# Shaping a minibinder for the RelE toxin

The target is the bacterial addiction module toxin RelE.

Target sequence: MKLQYRPAAISDIGKPSDYIADVLKNRSAANRLKSKILAGVSLLGDNPYMGTPLSSRYDGVPEDIRFLVISKQLVFYKVTETGIEVIRVLDGRTDYLVHLFGAEEPE

Starting binder: MSLREIYERLARRLRRLLREGGKEYREWKRRYEEEDDDEIYPPPGFGPAEEIFRLAPILVLLADLIEEEQ

A model of the two together, with the target as the first chain:
């Protein structure tokens, strides 16, 4: 099966790795992170349906999007007629609540 | 139902979950960020904190998809 990445997914993988390499000055750790993500994604070629469908928990969401977790990253992808398309790779440690709501969360 | 309407419905659900389990989620997140483990683990159990962990990234994805529709 073909494995393709959307530009946003490439950026998602690159940004954390670039931060580790360039700001933290640790290219070895940056390369290991990138390699783990790419190796985990490559398993989809043989196991295209191993991820969890987005629709398994919520009605109305796109039915063809699945996700799986690799090295603290949430990898969102779909199975196409030609293979696997990786849509986004979102860091599970990122504070998405600040991103979504802008303010401090209710307590 | 449009993708925007789905997003808004799930955003309302996330706000409710934050009122119920936001403290537990933040405690777990702080501890999780200190771990030197390669694997990610959701907050334990099946309560609001676990669902916050899963739903928040889904909303980020939906927001991106809505912008693509413009």
């Amino acid at each position: 099966m073909k494995l393709q990445y959307r530009p946003a997914a490439i950026s998602d993988i690159g940004k954390p790795s670039d931060y580790i390499a360039d700001v933290l000055k640790n290219r070895s750790a940056a390369n290991r992170l990138k390699s783990k993500i790419l190796a985990g994604v490559s398993l989809l070629g043989d196991n295209p349906y191993m991820g969890t469908p987005l629709s398994s928990r919520y009605d109305g969401v796109p039915e063809d999007i699945r996700f799986l977790v690799i090295s603290k990253q949430l990898v969102f992808y779909k199975v196409t007629e030609t293979g696997i398309e990786v849509i986004r790779v979102l860091d599970g440690r990122t504070d998405y609540l600040v991103h979504l709501f802008g303010a401090e969360e209710p307590e | 139902m449009s993708l925007r309407e789905i997003y808004e419905r799930l955003a309302r659900r996330l706000r409710r979950l934050l009122r119920e389990g936001g403290k537990e989620y933040r405690e777990w997140k702080r501890r999780y960020e200190e771990e030197d483990d390669d694997e990610i683990y959701p907050p334990p159990g099946f309560g609001p904190a676990e669902e916050i962990f899963r739903l928040a990234p889904i909303l980020v994805l939906l927001a991106d998809l809505i912008e693509e529709e413009q």

All structures here are modeled rather than measured, so read every binding effect as a prediction.

## The binder's two helices and connecting loop

Before I order a binder with Arg26 to Lys and Glu51 to Tyr, do they hurt binding?

Prediction: Yes, badly. Binder Arg26 originally reaches target Glu105 and the Pro106 backbone, while binder Glu51 hydrogen-bonds to target Tyr58. Losing these links may matter, but the variant has no reliable pose to inspect.

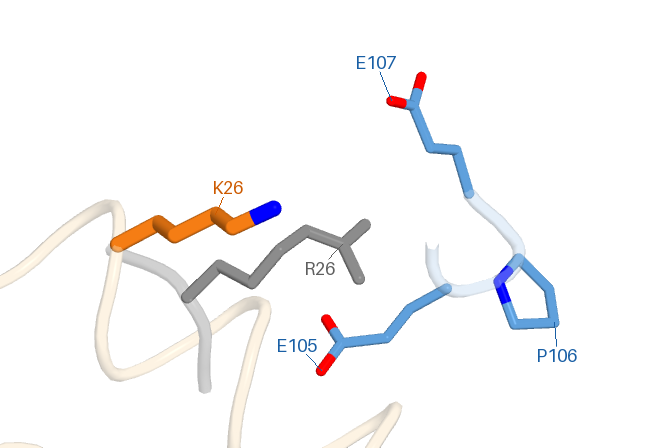
Arg26 to Lys, overlaid on the earlier pose near target Glu105 and Pro106, with the old side chain gray, the new orange and target residues blue. In every panel, a dashed line is a polar contact in that particular model; only those that persist from model to model count as bonds in the text.

Do Lys29 to Arg and Asp37 to Asn disrupt association?

Prediction: No, it is about unchanged. Binder residue 29 shifts from target Arg93 to Asp95, and residue 37 loses its backbone bond to target Lys72. The starting design remains the current lead.

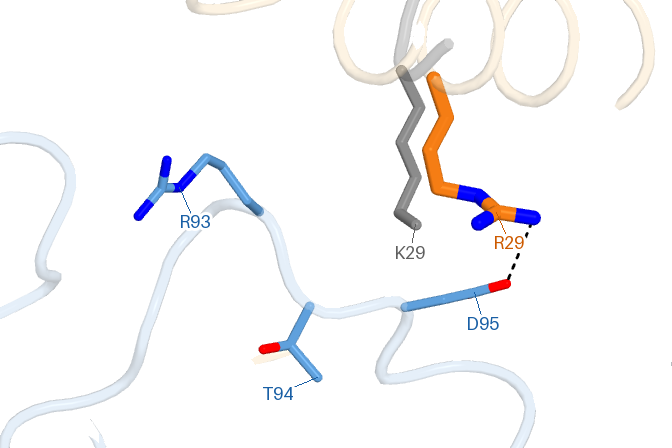
Lys29 to Arg beside target Arg93, Thr94 and Asp95.

Do Arg13 to Val and Leu62 to Pro raise binding?

Prediction: They don't; they lower it sharply. The original residues only graze target Tyr58 and Pro62, respectively, and no convincing pose emerges. Proline may break the binder's second helix.

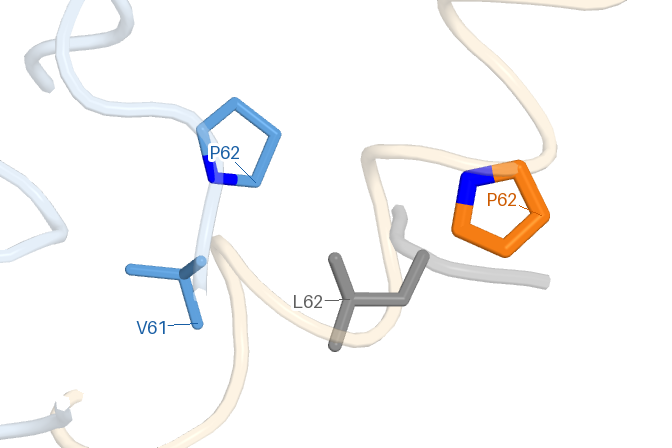
Leu62 to Pro, overlaid on the earlier pose near target Val61 and Pro62.

Are Asp37 to His and Glu39 to Ile harmful or helpful?

Prediction: Harmful, apparently. Both remove negative charge from the binder's loop near target Lys72, which could weaken attraction, though the new pose is uncertain.

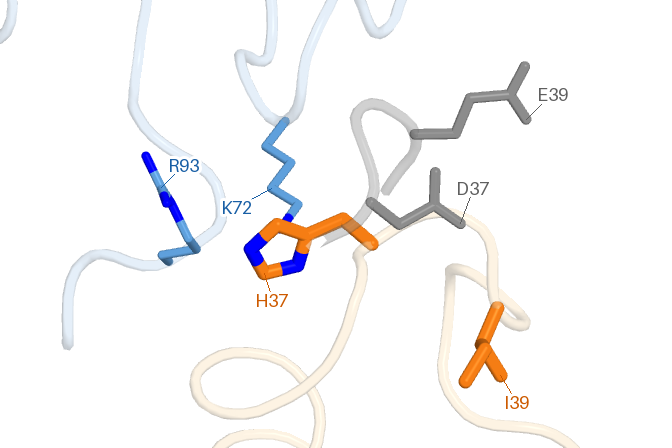
Asp37 to His and Glu39 to Ile, overlaid on the earlier pose near target Lys72 and Arg93.

Would Arg9 to Glu and Leu55 to Pro hurt binding?

Prediction: Yes, binding suffers. In the current lead, Arg9 bonds to the backbone of target Asp59 and Leu55 rests against target Tyr58. Without a dependable new pose, charge repulsion and another helical proline are only suspects.

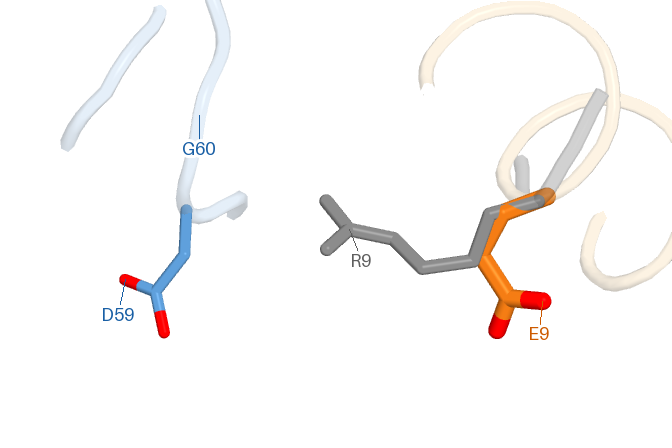
Arg9 to Glu, overlaid on the earlier pose near target Asp59 and Gly60.

Do Ala56 to Phe and Leu65 to Ile disrupt association?

Prediction: Yes, it weakens. Binder Ala56 brushes target Tyr96, Leu97 and Leu100, while Leu65 skims target Arg6, Pro62 and Ile65. The variant cannot be placed reliably; perhaps phenylalanine is too bulky.

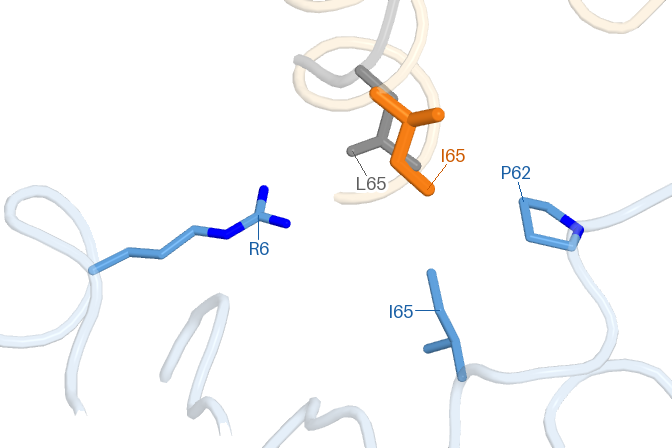
Leu65 to Ile near target Arg6, Pro62 and Ile65.

Do Pro44 to Gly and Ala56 to Asn raise binding?

Prediction: They do, giving a new lead. Binder Asn56 hydrogen-bonds to the backbone of target Thr94 and leans on Tyr96. Loop residue 44 has no lasting contact before or after, so the new bond is an appealing explanation, though loop flexibility could contribute.

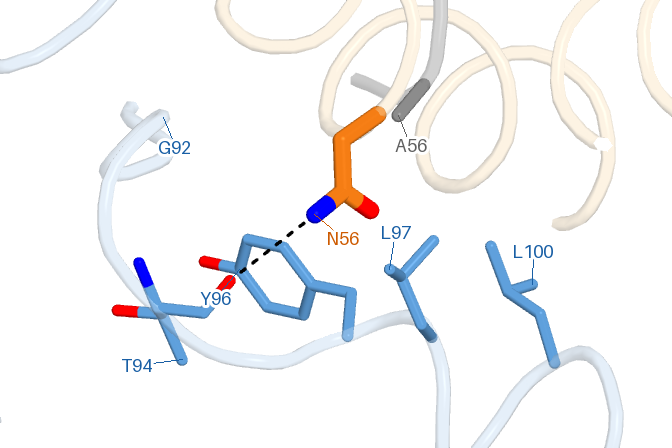
Ala56 to Asn among target Gly92, Thr94 and Tyr96.

## Around the target's strands

Are Ile40 to Met and Glu68 to Leu harmful or helpful?

Prediction: Neither, apparently, and neither is kept. Binder Met40, like isoleucine, only grazes target Val69, now brushing Ile70 too. Leu68 gives up a salt bridge to target Arg6, possibly offset by new packing elsewhere.

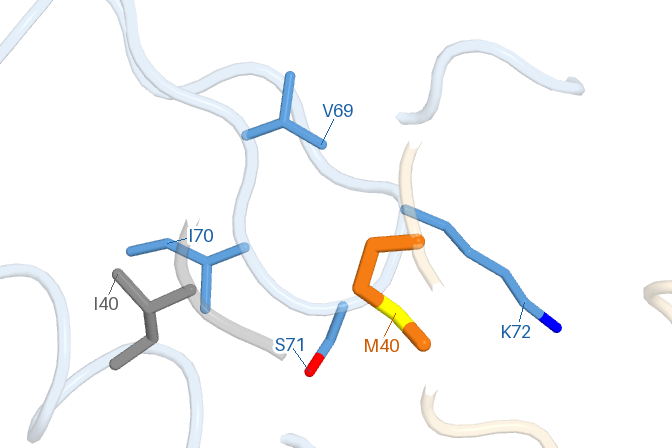
Ile40 to Met near target Val69 and Ile70, with the old binder overlaid on the new pose.

Before I order Tyr32 to Met and Arg54 to Ile, do they hurt binding?

Prediction: No, they help, and both are kept. Binder Arg54 sits near the similarly charged target Arg57; isoleucine instead nestles against target Phe67 and Leu74, plausibly trading repulsion for hydrophobic contact. Binder residue 32 stops packing against target Arg93 but stays on Lys72, adding a bond through its own backbone.

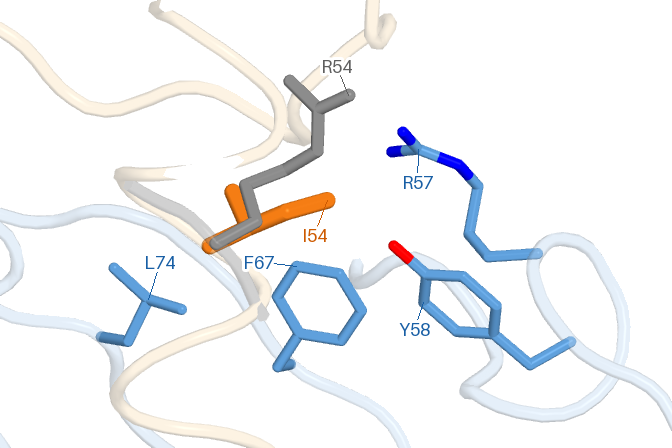
Arg54 to Ile among target Arg57, Phe67 and Leu74.

Do Pro57 to Gly and Val60 to Gln disrupt association?

Prediction: No, they promote it, and this becomes the current lead. Binder Gly57 only skims target Leu74, Phe76 and Leu90, where proline packs. Gln60 retains valine's contacts with target Leu90 and Tyr96, but not Leu97. Removing proline may let the helix settle better, and binder Tyr7 gains a hydrogen bond to target Tyr96.

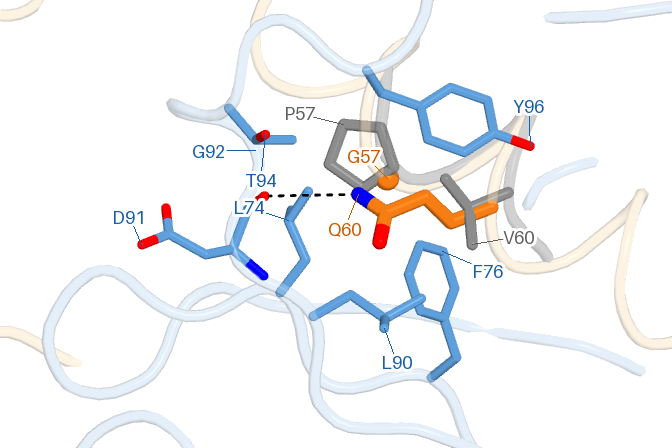
Pro57 to Gly and Val60 to Gln near target Leu74, Phe76, Leu90 and Tyr96.

Do Arg12 to Lys and Ile40 to Leu raise binding?

Prediction: They don't; they lower it. Binder residue 12 has no steady contact either way, and residue 40 still meets target Ile70. The cost may be indirect, since binder Asp37 loses contacts with target Ser71 and Lys72.

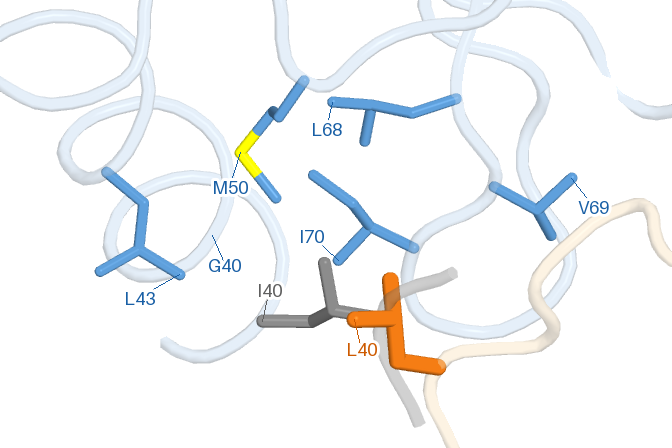
Ile40 to Leu near target Leu43, Val69 and Ile70.

## The target's loops and their neighbors

Are Tyr25 to Glu and Leu62 to Met harmful or helpful?

Prediction: Harmful, apparently. Binder Tyr25 hydrogen-bonds to the target backbone at Gly92 and Arg93, which the shorter glutamate seemingly cannot reach. Residue 62 merely moves its glancing contact from target Pro62 to Val61.

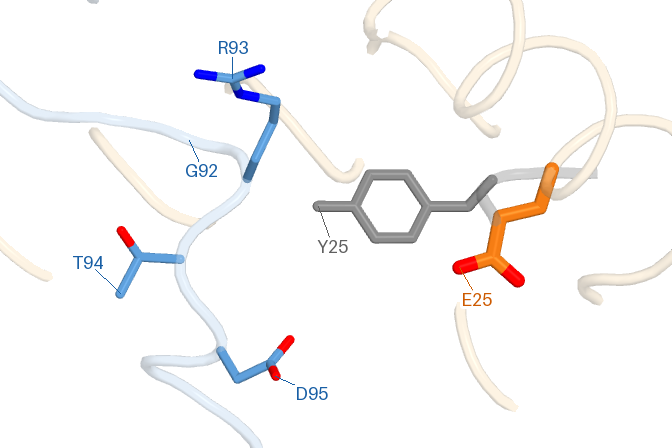
Tyr25 to Glu near target Gly92 and Arg93.

Would Ile6 to Leu and Gly57 to Ala hurt binding?

Prediction: Yes, binding suffers. Both add packing: residue 6 reaches target Val61 as well as Gly60, and Ala57 presses on target Leu74 and Phe76. Yet contacts elsewhere disappear. As with proline, extra bulk at 57 may shift how the helix sits.

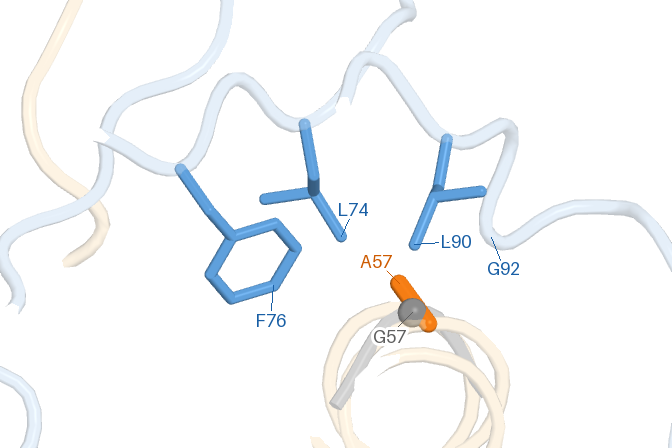
Gly57 to Ala facing target Leu74, Phe76 and Leu90.

Do Lys29 to Val and Pro42 to Ala disrupt association?

Prediction: No, it strengthens, and both join the current lead. Binder residue 29 stays against target Arg93 but loses its bond to that backbone, while Ala42 keeps proline's contact with target Gly51. Removing a positive charge may encourage the new salt bridges from binder Glu33 and Asp37 to target Arg93 and Lys72, respectively.

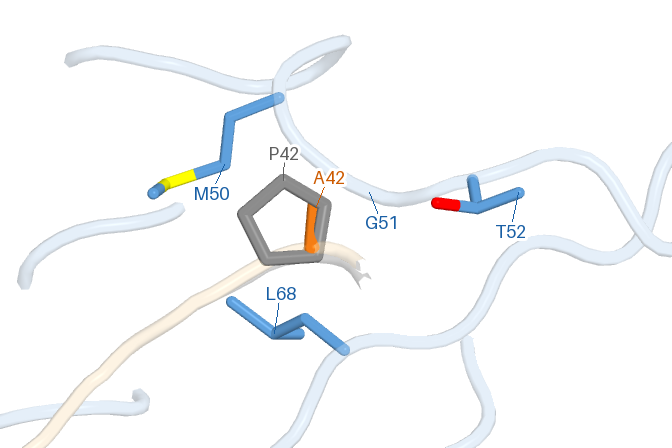
Pro42 to Ala beside target Met50, Gly51 and Thr52.

Do Phe53 to Met and Glu68 to Asp raise binding?

Prediction: They don't; it falls. Binder Phe53 spans target Leu74, Gly92 and Arg93, whereas methionine keeps only Gly92. The shorter Asp68 loses the salt bridge to target Arg6. Losing that bridge in the Leu68 variant is tolerated, which hints that the ring matters more.

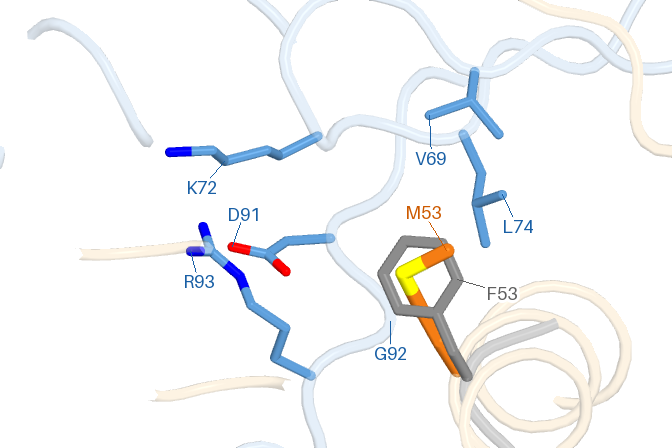
Phe53 to Met among target Leu74, Gly92 and Arg93.

Are Arg13 to Trp and Glu35 to Asp harmful or helpful?

Prediction: Neither, apparently, so the current lead stands. Trp13 removes a positive charge near target Arg57 but finds no steady partner. Binder residue 35 bonds to target Lys72 through its own backbone, which either acid can do.

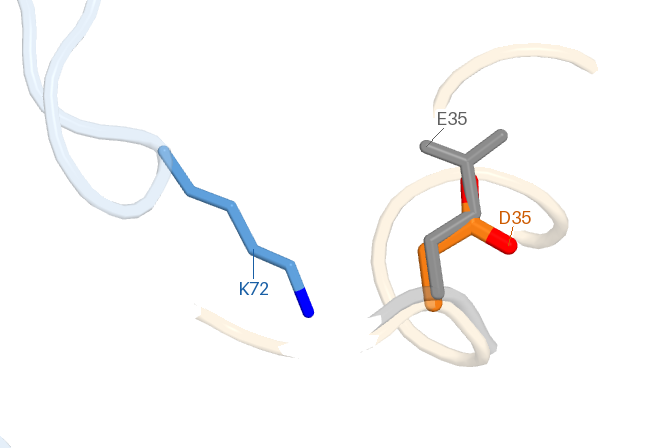
Glu35 to Asp beside target Lys72.

## The whole interface

The best design, predicted to bind far better than the start, carries Lys29 to Val, Tyr32 to Met, Pro42 to Ala, Pro44 to Gly, Arg54 to Ile, Ala56 to Asn, Pro57 to Gly and Val60 to Gln.

Its sequence: MSLREIYERLARRLRRLLREGGKEYREWVRRMEEEDDDEIYAPGGFGPAEEIFILNGILQLLADLIEEEQ

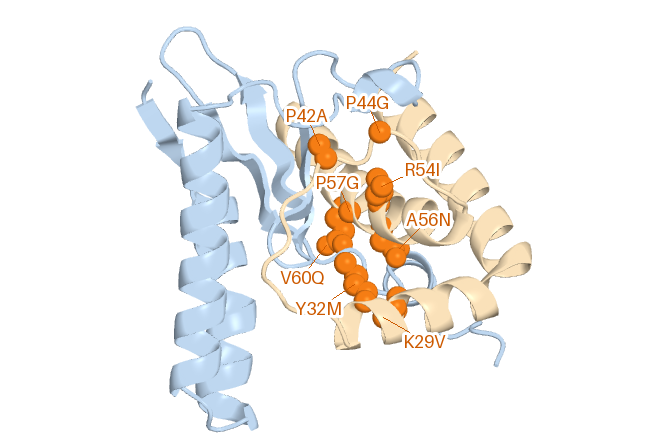
The final complex, with the target pale blue, the binder pale orange and changed side chains as orange spheres.

Because mutations come in pairs, single-position preferences are inferences. The predictions favor a hydrophobic second helix, with binder Phe53, Ile54, Leu55, Ile58 and Leu61 covering target Tyr58, Phe67, Leu74 and Phe76. They lean toward tiny glycine at binder position 57, and toward hydrogen bonds from Tyr25 and Asn56 to the backbone of target Gly92.

Around that core, the favored design pairs its loop backbone at 39 and 41 with target Ser71 and Val69. Acids at binder positions 33, 37, 38, 64 and 68 meet target Arg93, Lys72, Lys36, Arg88 and Arg6, respectively. The predictions argue against proline within the second helix, positive charge at 54, a bulky ring at 56, losing the rings at 25 or 53, and stripping the acids from both 37 and 39.